A lone leucine sits on one of this target's helices, with an arginine one turn before it and a glutamate one turn after. That greasy spot between opposite charges, together with the nearby loops, is our site on a Nudix hydrolase domain-containing protein from Corynebacterium.

The target sequence is: MSENPTSPSSTADISEIVAIVLRDTHGRVLVIRATSTPEFVLPFGSIDTTIDPARAAQLIAHEAVRAVIDMSKLRRLATYVSSAANGAPETIHAHVYVYEEEISVAHPDKEIAELAWVDPAAPDVEIAPLLKERVFPAL

The starting design, a 63-residue minibinder with two helices, is: SREEMERFEALFDIFFAMLLEVQKDESLSEEEKRRIKEALFRALDPLYKKYRERLEENLNILQ

Structure prediction before any mutation:
């Protein structure tokens, strides 16, 4: 019974996430909020080492807002490294991509409580600190 | 596995290429584009769900 090998993935020291910047024709950035949180974030997801981050960005765009994007128009903005709060063992690597074409979005997926288009120079909703302090200034 | 992921990538390449061609085809109305894209995703749905399940394990932060 106890021989079951413990999967290390749930306790890994590094968490890899991919996030995507999608813009409308007014230069505003798409941000989303889950029902359980007050902060808006970029559409994102965790990846493991077997997932091409650019493919993940393409799939995330489709899952979040039903956008079909061309991977050849993705540009990697940066990888941001931060630690998890309060001594948690995770280090977070956030790989942020920018889509180099404006999009029209249809509807958020059912897991997204709210979708907003925000001016990155003057966001009018509560956005995550990484986005406010690092990602938006670099756009 | 790595081989399994490579098969997913190849299939996704094919399907997203078709989706992009539909999206940019100016001879199609927006309704026709939506119908064709929906049909393509329905045909892909079993594989997409399996890959999406792996991506959702990686999307735990959204929850």
């Amino acid at each position: 019974m106890s021989e079951n090998p413990t999967s290390p993935s749930s306790t890994a020291d590094i968490s890899e996430i991919v996030a995507i910047v999608l813009r409308d024709t007014h230069g505003r950035v798409l941000v989303i909020r889950a029902t359980s949180t007050p902060e808006f974030v970029l559409p994102f997801g965790s990846i493991d080492t077997t997932i091409d981050p650019a493919r993940a960005a393409q799939l995330i765009a489709h899952e979040a807002v039903r956008a079909v994007i061309d991977m050849s128009k993705l540009r990697r903005l940066a990888t941001y490294v931060s630690s998890a709060a309060n001594g948690a063992p995770e280090t977070i690597h956030a790989h942020v991509y920018v889509y180099e074409e404006e999009i029209s979005v249809a509807h958020p997926d059912k897991e997204i409580a709210e979708l907003a288009w925000v001016d990155p120079a003057a966001p009018d909703v509560e956005i995550a600190p990484l986005l406010k302090e690092r990602v938006f200034p670099a756009l | 596995s790595r081989e399994e992921m490579e098969r997913f990538e190849a299939l996704f390449d094919i399907f997203f290429a078709m989706l992009l061609e539909v999206q940019k085809d100016e001879s199609l109305s927006e309704e026709e584009k939506r119908r064709i894209k929906e049909a393509l995703f329905r045909a892909l749905d079993p594989l997409y769900k399996k890959y999406r399940e792996r991506l959702e394990e990686n999307l735990n932060i959204l929850q």

Every structure and binding outcome here comes from a prediction model, not from an experiment. Each step mutates the best design so far, called the reference, and is compared with it. At the outset, the model cannot place the binder on the target with confidence.

## Step 1: Met5 to Tyr

The first mutation is methionine 5 to tyrosine, early in the binder's first helix, where there are no reliable contacts to describe. Incorporating it is not expected to alter affinity. The aromatic ring leaves the placement uncertain, and the starting design remains the reference.

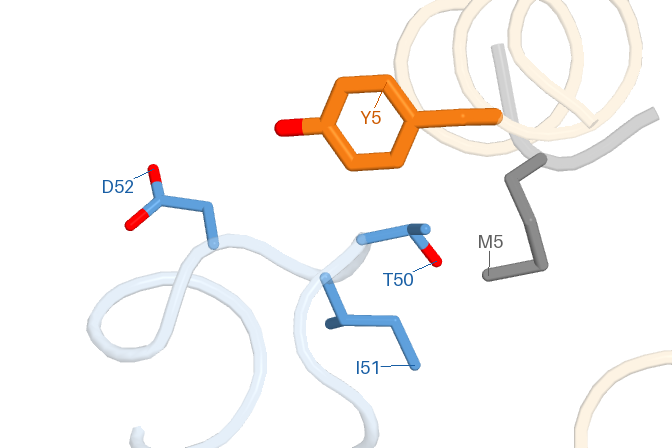
Methionine 5 to tyrosine near the target's Thr50, Ile51 and Asp52, with the old side chain in gray, the new one in orange and target residues in blue. The close-ups each come from a single predicted structure, whose polar contacts are dashed; only those that persist from model to model count as bonds in the text.

## Step 2: Met5 to Ile

The same residue changes again, this time methionine 5 to isoleucine. The predicted interaction is unaffected, and the binder still has no dependable position. Neither a ring nor a branched side chain here seems enough to anchor it, so Met5 stays.

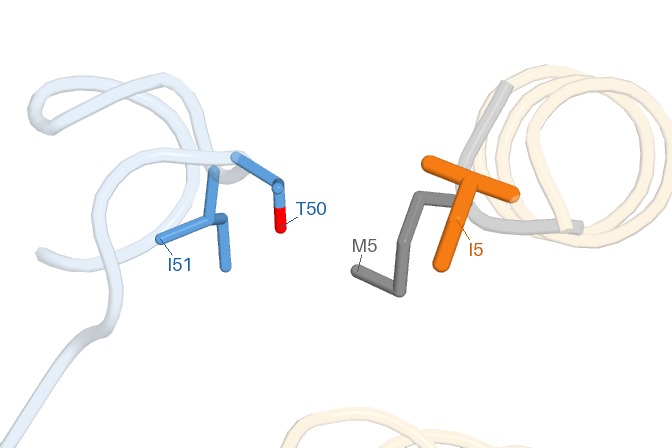
Methionine 5 to isoleucine near the target's Thr50 and Ile51.

## Step 3: Glu9, Leu55 and Leu59

This step combines glutamate 9 to histidine in the first helix with leucine 55 to valine and leucine 59 to lysine in the second. None of the old residues has an established partner. Against the reference, the trio is predicted to make a better binder.

The model now settles on a pose. His9 rests against the target's Arg55 and hydrogen-bonds to it, including through the backbone. The binder's Val55 touches the target's Ile51, and its Lys59 lies against the target's Asp48. Any of these could help, so none gets individual credit, and all three enter the new reference.

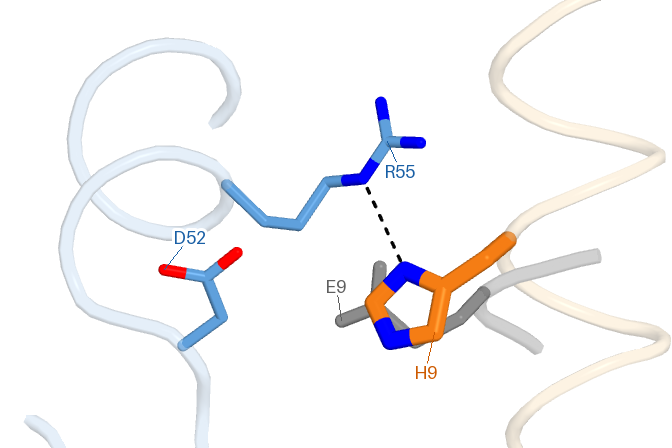
Glutamate 9 to histidine beside the target's Asp52 and Arg55.

## Step 4: Phe12 to Asp

Next comes phenylalanine 12 to aspartate, replacing a first-helix ring that lies against the target's Arg55 and Leu59. In the calculations, this weakens binding severely, and the model can no longer place the binder.

An aspartate near an arginine sounds attractive, but a short, charged side chain cannot cover a leucine as a ring does. That lost nonpolar cover probably matters, and Phe12 is retained.

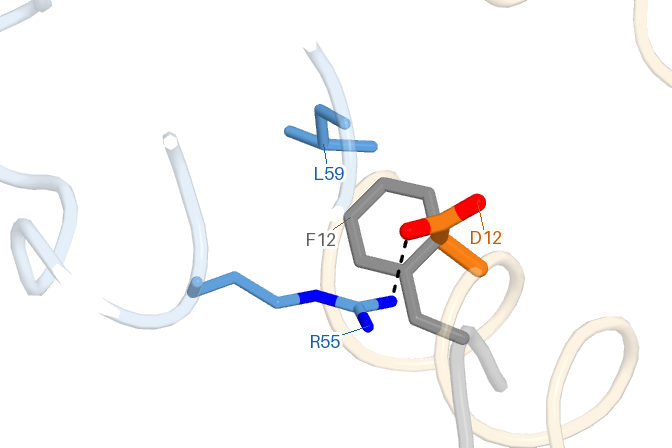
Phenylalanine 12 to aspartate beside the target's Arg55 and Leu59.

## Step 5: Phe12, Phe16 and Tyr51

Here the binder takes phenylalanine 12 to asparagine, phenylalanine 16 to methionine and tyrosine 51 to isoleucine. All three rings touch the target's Leu59, while Phe12 also meets Arg55 and Phe16 reaches Gln58 and His62. Incorporating the set is expected to reduce affinity.

No reliable pose remains. Stripping the aromatic cluster from around Leu59 is a plausible cause, though we cannot divide the blame among the mutations. The reference stands.

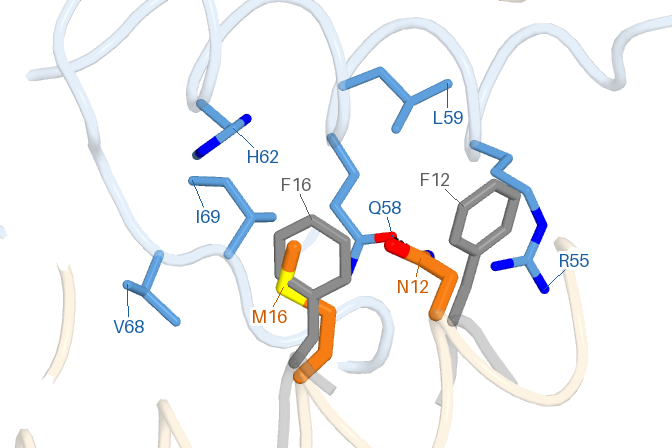
Phenylalanine 16 to methionine and phenylalanine 12 to asparagine, with the target's Arg55, Gln58, Leu59 and His62.

## Step 6: Tyr48 to Leu

In the second helix, tyrosine 48 to leucine replaces a residue that leans on the target's Leu59 and Glu63. With this mutation, the modelled interaction is greatly reinforced.

Leu48 keeps the same partners. Elsewhere, the binder's Asp45 gains a hydrogen bond to the target's His62, while its Leu20 loses touch with the target's Ile69. The smaller side chain may let the helix seat more comfortably while still covering Leu59. This design becomes the reference.

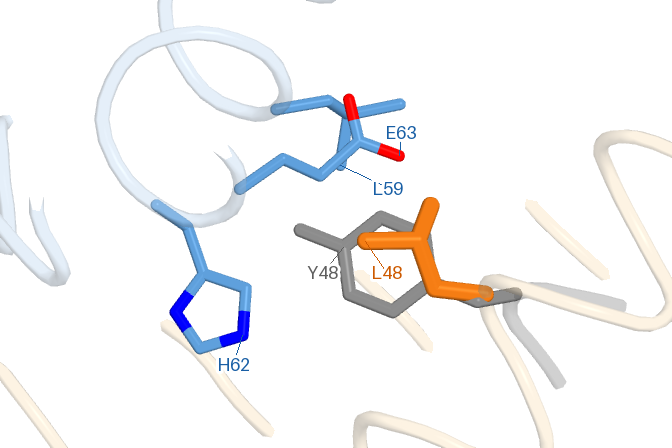
Tyrosine 48 to leucine beside the target's Leu59, His62 and Glu63.

## Step 7: Phe15 to Leu

Phenylalanine 15 to leucine changes a first-helix residue with no lasting contact with the target. Compared with the reference, the result is predicted to be a better binder.

Leu15 does not engage the target either, but the binder's Leu20 regains its contact with the target's Ile69. The effect looks indirect, perhaps an adjustment in how the binder's helices fit together. Leu15 is carried forward.

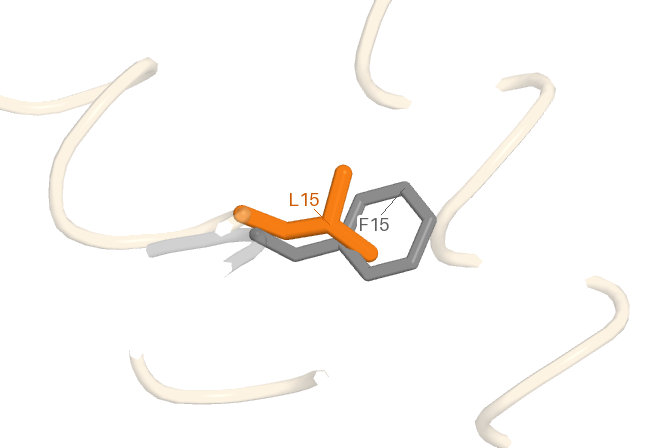
Phenylalanine 15 to leucine, with no target residue close enough to draw.

## Step 8: Tyr51 to Phe

Tyrosine 51 to phenylalanine removes just a hydroxyl from a second-helix ring that rests on the target's Ile51 and Leu59. The model predicts much weaker binding.

Phe51 still touches both residues and adds the target's Arg55, but the binder adopts a different pose. The hydroxyl may help favor the earlier arrangement, although the contacts do not show how. The reference keeps its tyrosine.

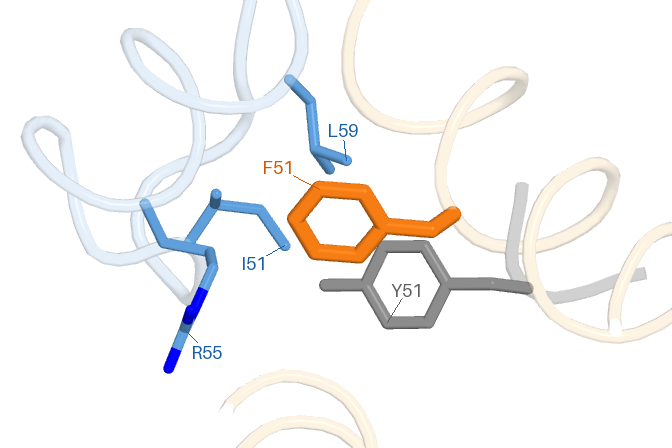
Tyrosine 51 to phenylalanine among the target's Ile51, Arg55 and Leu59.

## Step 9: Lys37 to Met

Lysine 37 to methionine alters a second-helix residue that only grazes the target's Val68 and Val105. Incorporating it should leave predicted affinity about where it is.

Met37 does settle against Val68, a sensible pairing of nonpolar side chains. The contact may be too peripheral to matter, and the mutation is not adopted.

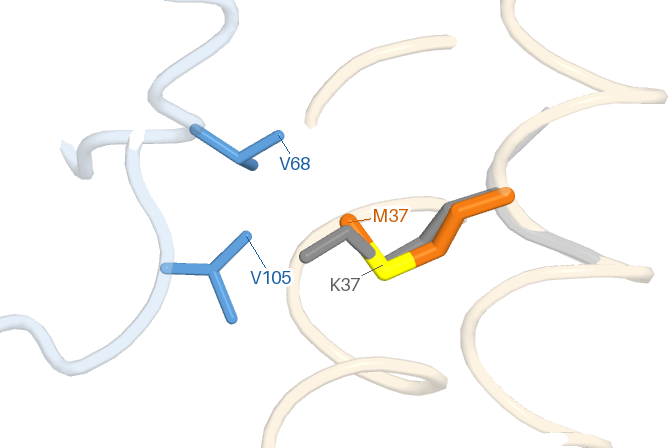
Lysine 37 to methionine near the target's Val68 and Val105.

## Step 10: Ser1, Glu21 and Lys37

Lysine 37 to methionine returns, joined by serine 1 to glycine at the binder's tip and glutamate 21 to alanine in its first helix. Lys37 brushes the target's Val68 and Val105, while the other two have no regular partner there. The computed interaction is essentially undisturbed.

Met37 again meets Val68, and Gly1 and Ala21 stay out of the interface. The binder's Gln23 stops packing against Val68, and its Lys24 comes near the target's like-charged Lys73. These shifts may be minor or may cancel out, and the reference is unchanged.

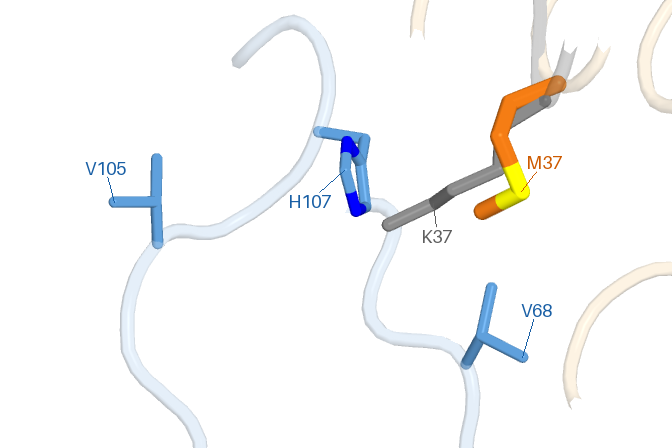
Lysine 37 to methionine near the target's Val68, Val105 and His107.

## Step 11: Phe12, Leu44 and Asp45

Phenylalanine 12 to aspartate now comes with leucine 44 to tyrosine and aspartate 45 to threonine. Phe12 covers the target's Arg55 and Leu59. On the second helix, Leu44 touches the target's His62, while Asp45 hydrogen-bonds to that histidine and forms a salt bridge with Arg66. Against the reference, this is predicted to be a far poorer binder.

The placement becomes uncertain. Asp12 alone did that in step 4, so we learn little about the other two mutations. None is kept.

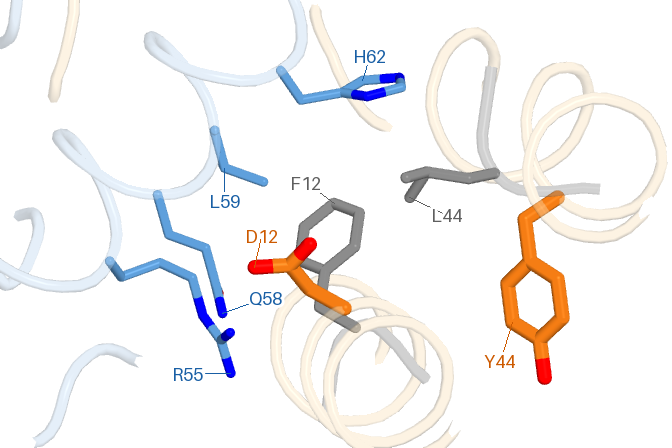
Phenylalanine 12 to aspartate and leucine 44 to tyrosine, laid onto the earlier design's pose beside the target's Arg55, Gln58, Leu59 and His62.

## Step 12: Phe16 to Leu

Phenylalanine 16 to leucine swaps out a first-helix ring lying against the target's Gln58 and Leu59. In the calculations, binding weakens sharply, and the model loses confidence in the pose.

Leucine is also hydrophobic, so greasiness alone seems insufficient. The spot probably needs the reach and flat face of a ring, which would also fit the methionine variant in step 5. Phe16 stays.

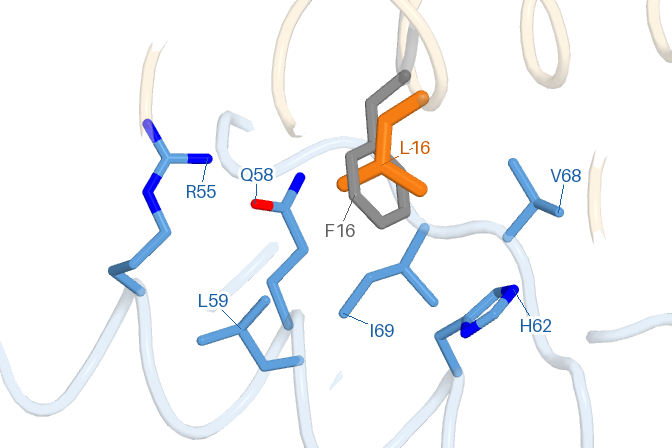
Phenylalanine 16 to leucine, with target residues including Gln58, Leu59 and His62.

## Step 13: Arg52 to Leu

Arginine 52 to leucine replaces a second-helix residue that forms a salt bridge with the target's Glu63. Incorporating it is expected to reduce affinity substantially.

Leu52 makes no lasting contact with the target. It has neither the length nor the charge to pair with the glutamate, so the missing salt bridge is the likely explanation. The reference keeps Arg52.

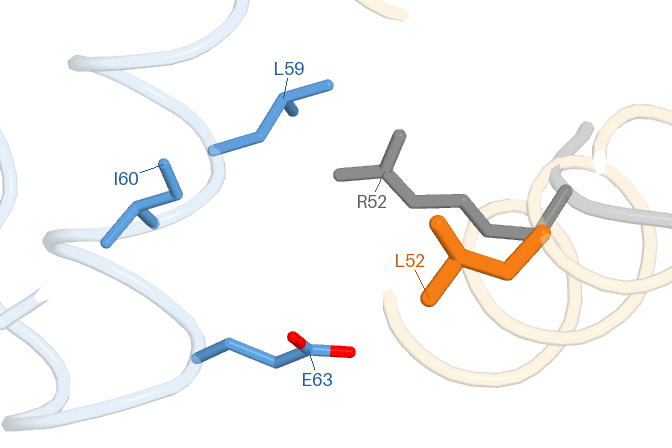
Arginine 52 to leucine near the target's Leu59, Ile60 and Glu63.

## Step 14: Phe16, Leu19 and Leu20

This step joins phenylalanine 16 to leucine with leucine 19 to glutamate and leucine 20 to isoleucine. Phe16 sits on the target's Gln58 and Leu59. Both leucines touch Val68 in a target loop, and Leu20 extends to Ile69 and Asp70. With these mutations, the modelled interaction is badly undermined.

The binder has no trustworthy pose. A charge against Val68 could be unfavorable, but Leu16 alone is enough to account for the result. All three are dropped.

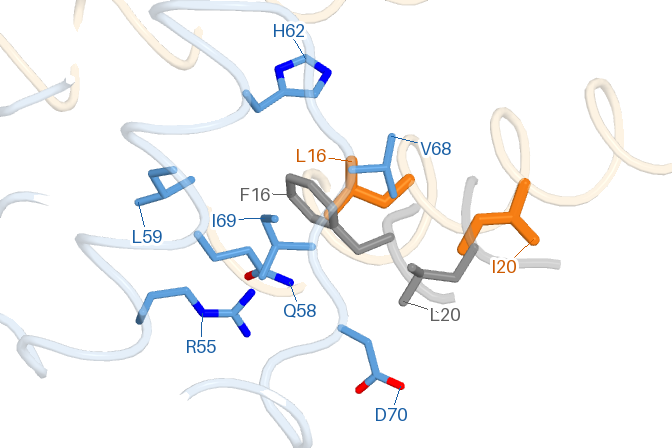
Phenylalanine 16 to leucine and leucine 20 to isoleucine, with target residues including Gln58, Leu59, Val68, Ile69 and Asp70.

## Step 15: Leu11 to Glu

Leucine 11 to glutamate puts a charge at a first-helix position with no consistent target contact. Relative to the reference, the binder is predicted to be about as good.

Glu11 also stays clear of the target, which probably explains why an acid is tolerated here but not next door at position 12. The reference remains as it is.

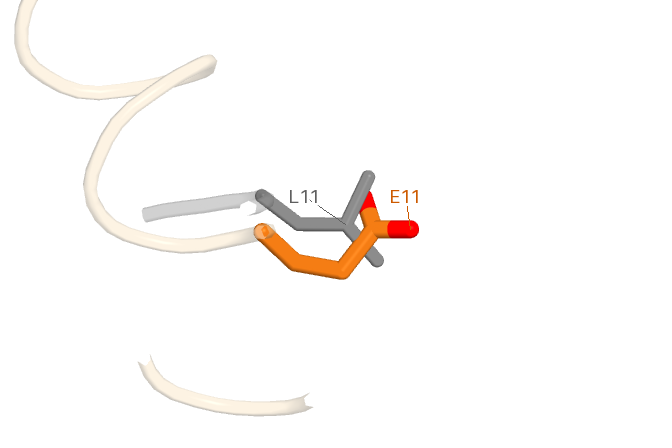
Leucine 11 to glutamate, with no target residue within drawing range.

## Step 16: Leu15, Glu21 and Arg52

Leucine 15 to arginine and glutamate 21 to alanine accompany arginine 52 to leucine. Of the old residues, only Arg52 holds on to the target, through its salt bridge with Glu63. The model predicts far weaker binding and cannot settle on a pose.

Leu52 was already costly alone, while Ala21 was tolerated in step 10. Arg15 might also disturb the binder's own packing, but it is never tested separately. The set is discarded.

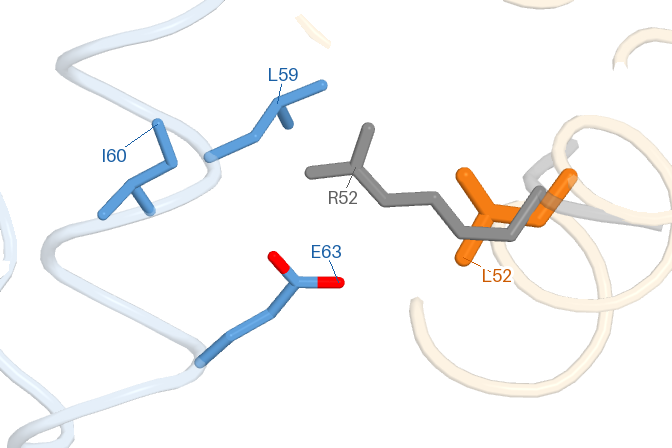
Arginine 52 to leucine, laid onto the earlier design's pose near the target's Leu59, Ile60 and Glu63.

## Step 17: Asp13 to Pro

Aspartate 13 to proline changes a residue in the middle of the first helix that forms a salt bridge with the target's Arg55. Incorporating it is expected to cut affinity steeply, and no dependable pose survives.

Proline removes the charge and also lacks the backbone hydrogen that a helix needs, right beside Phe12. Either effect could be responsible. Asp13 stays.

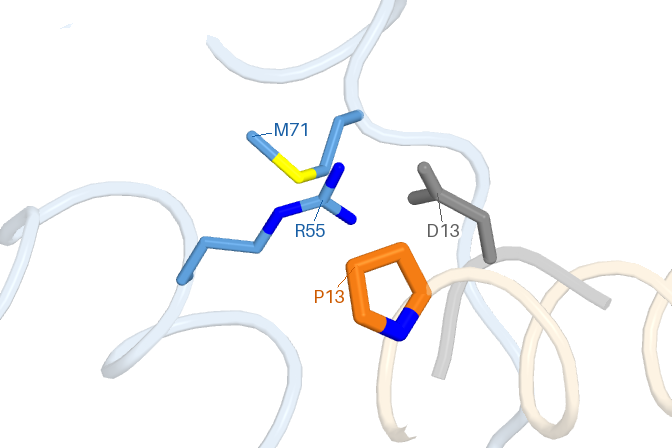
Aspartate 13 to proline near the target's Arg55 and Met71.

## What this target wants

The best design is the reference from step 7, carrying His9, Leu15, Leu48, Val55 and Lys59. It has a confidently modelled interface and is predicted to bind far better than the starting design.

Its sequence is: SREEMERFHALFDILFAMLLEVQKDESLSEEEKRRIKEALFRALDPLLKKYRERVEENKNILQ

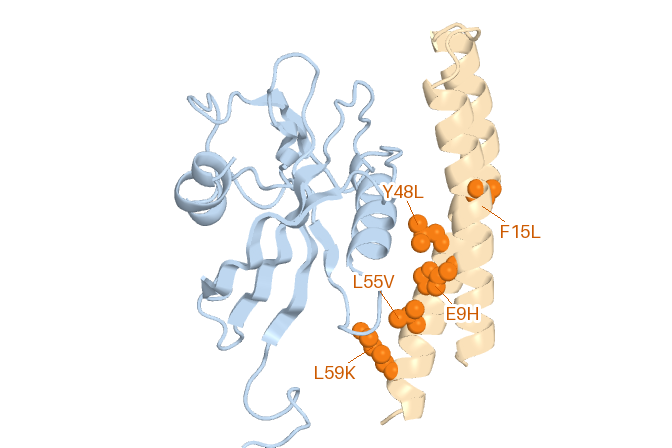
The final complex, with the target in pale blue, the binder in pale orange and side chains that differ from the start as orange spheres.

Above all, the predictions favor well-fitted nonpolar cover around the target's Leu59. On the binder, that means phenylalanine at 12 and 16, tyrosine at 51, and leucine in preference to tyrosine at 48.

Around that core, they favor complementary polar partners. The binder's Arg52 pairs with the target's Glu63, its His9 and Asp13 engage Arg55, and its Asp45 meets His62 and Arg66. The binder's Leu19, Leu20, Gln23, Phe41 and Leu44 extend the interface over the target's His62 and the loop around Val68, though none is tested alone.

The predictions argue against an acid at binder position 12, trimming the ring at 16, removing the hydroxyl at 51, giving up the charge at 52 or putting proline at 13. Positions 11 and 37 tolerate the changes tried without benefiting, while position 15 suggests that a residue away from the target can still improve the modelled fit.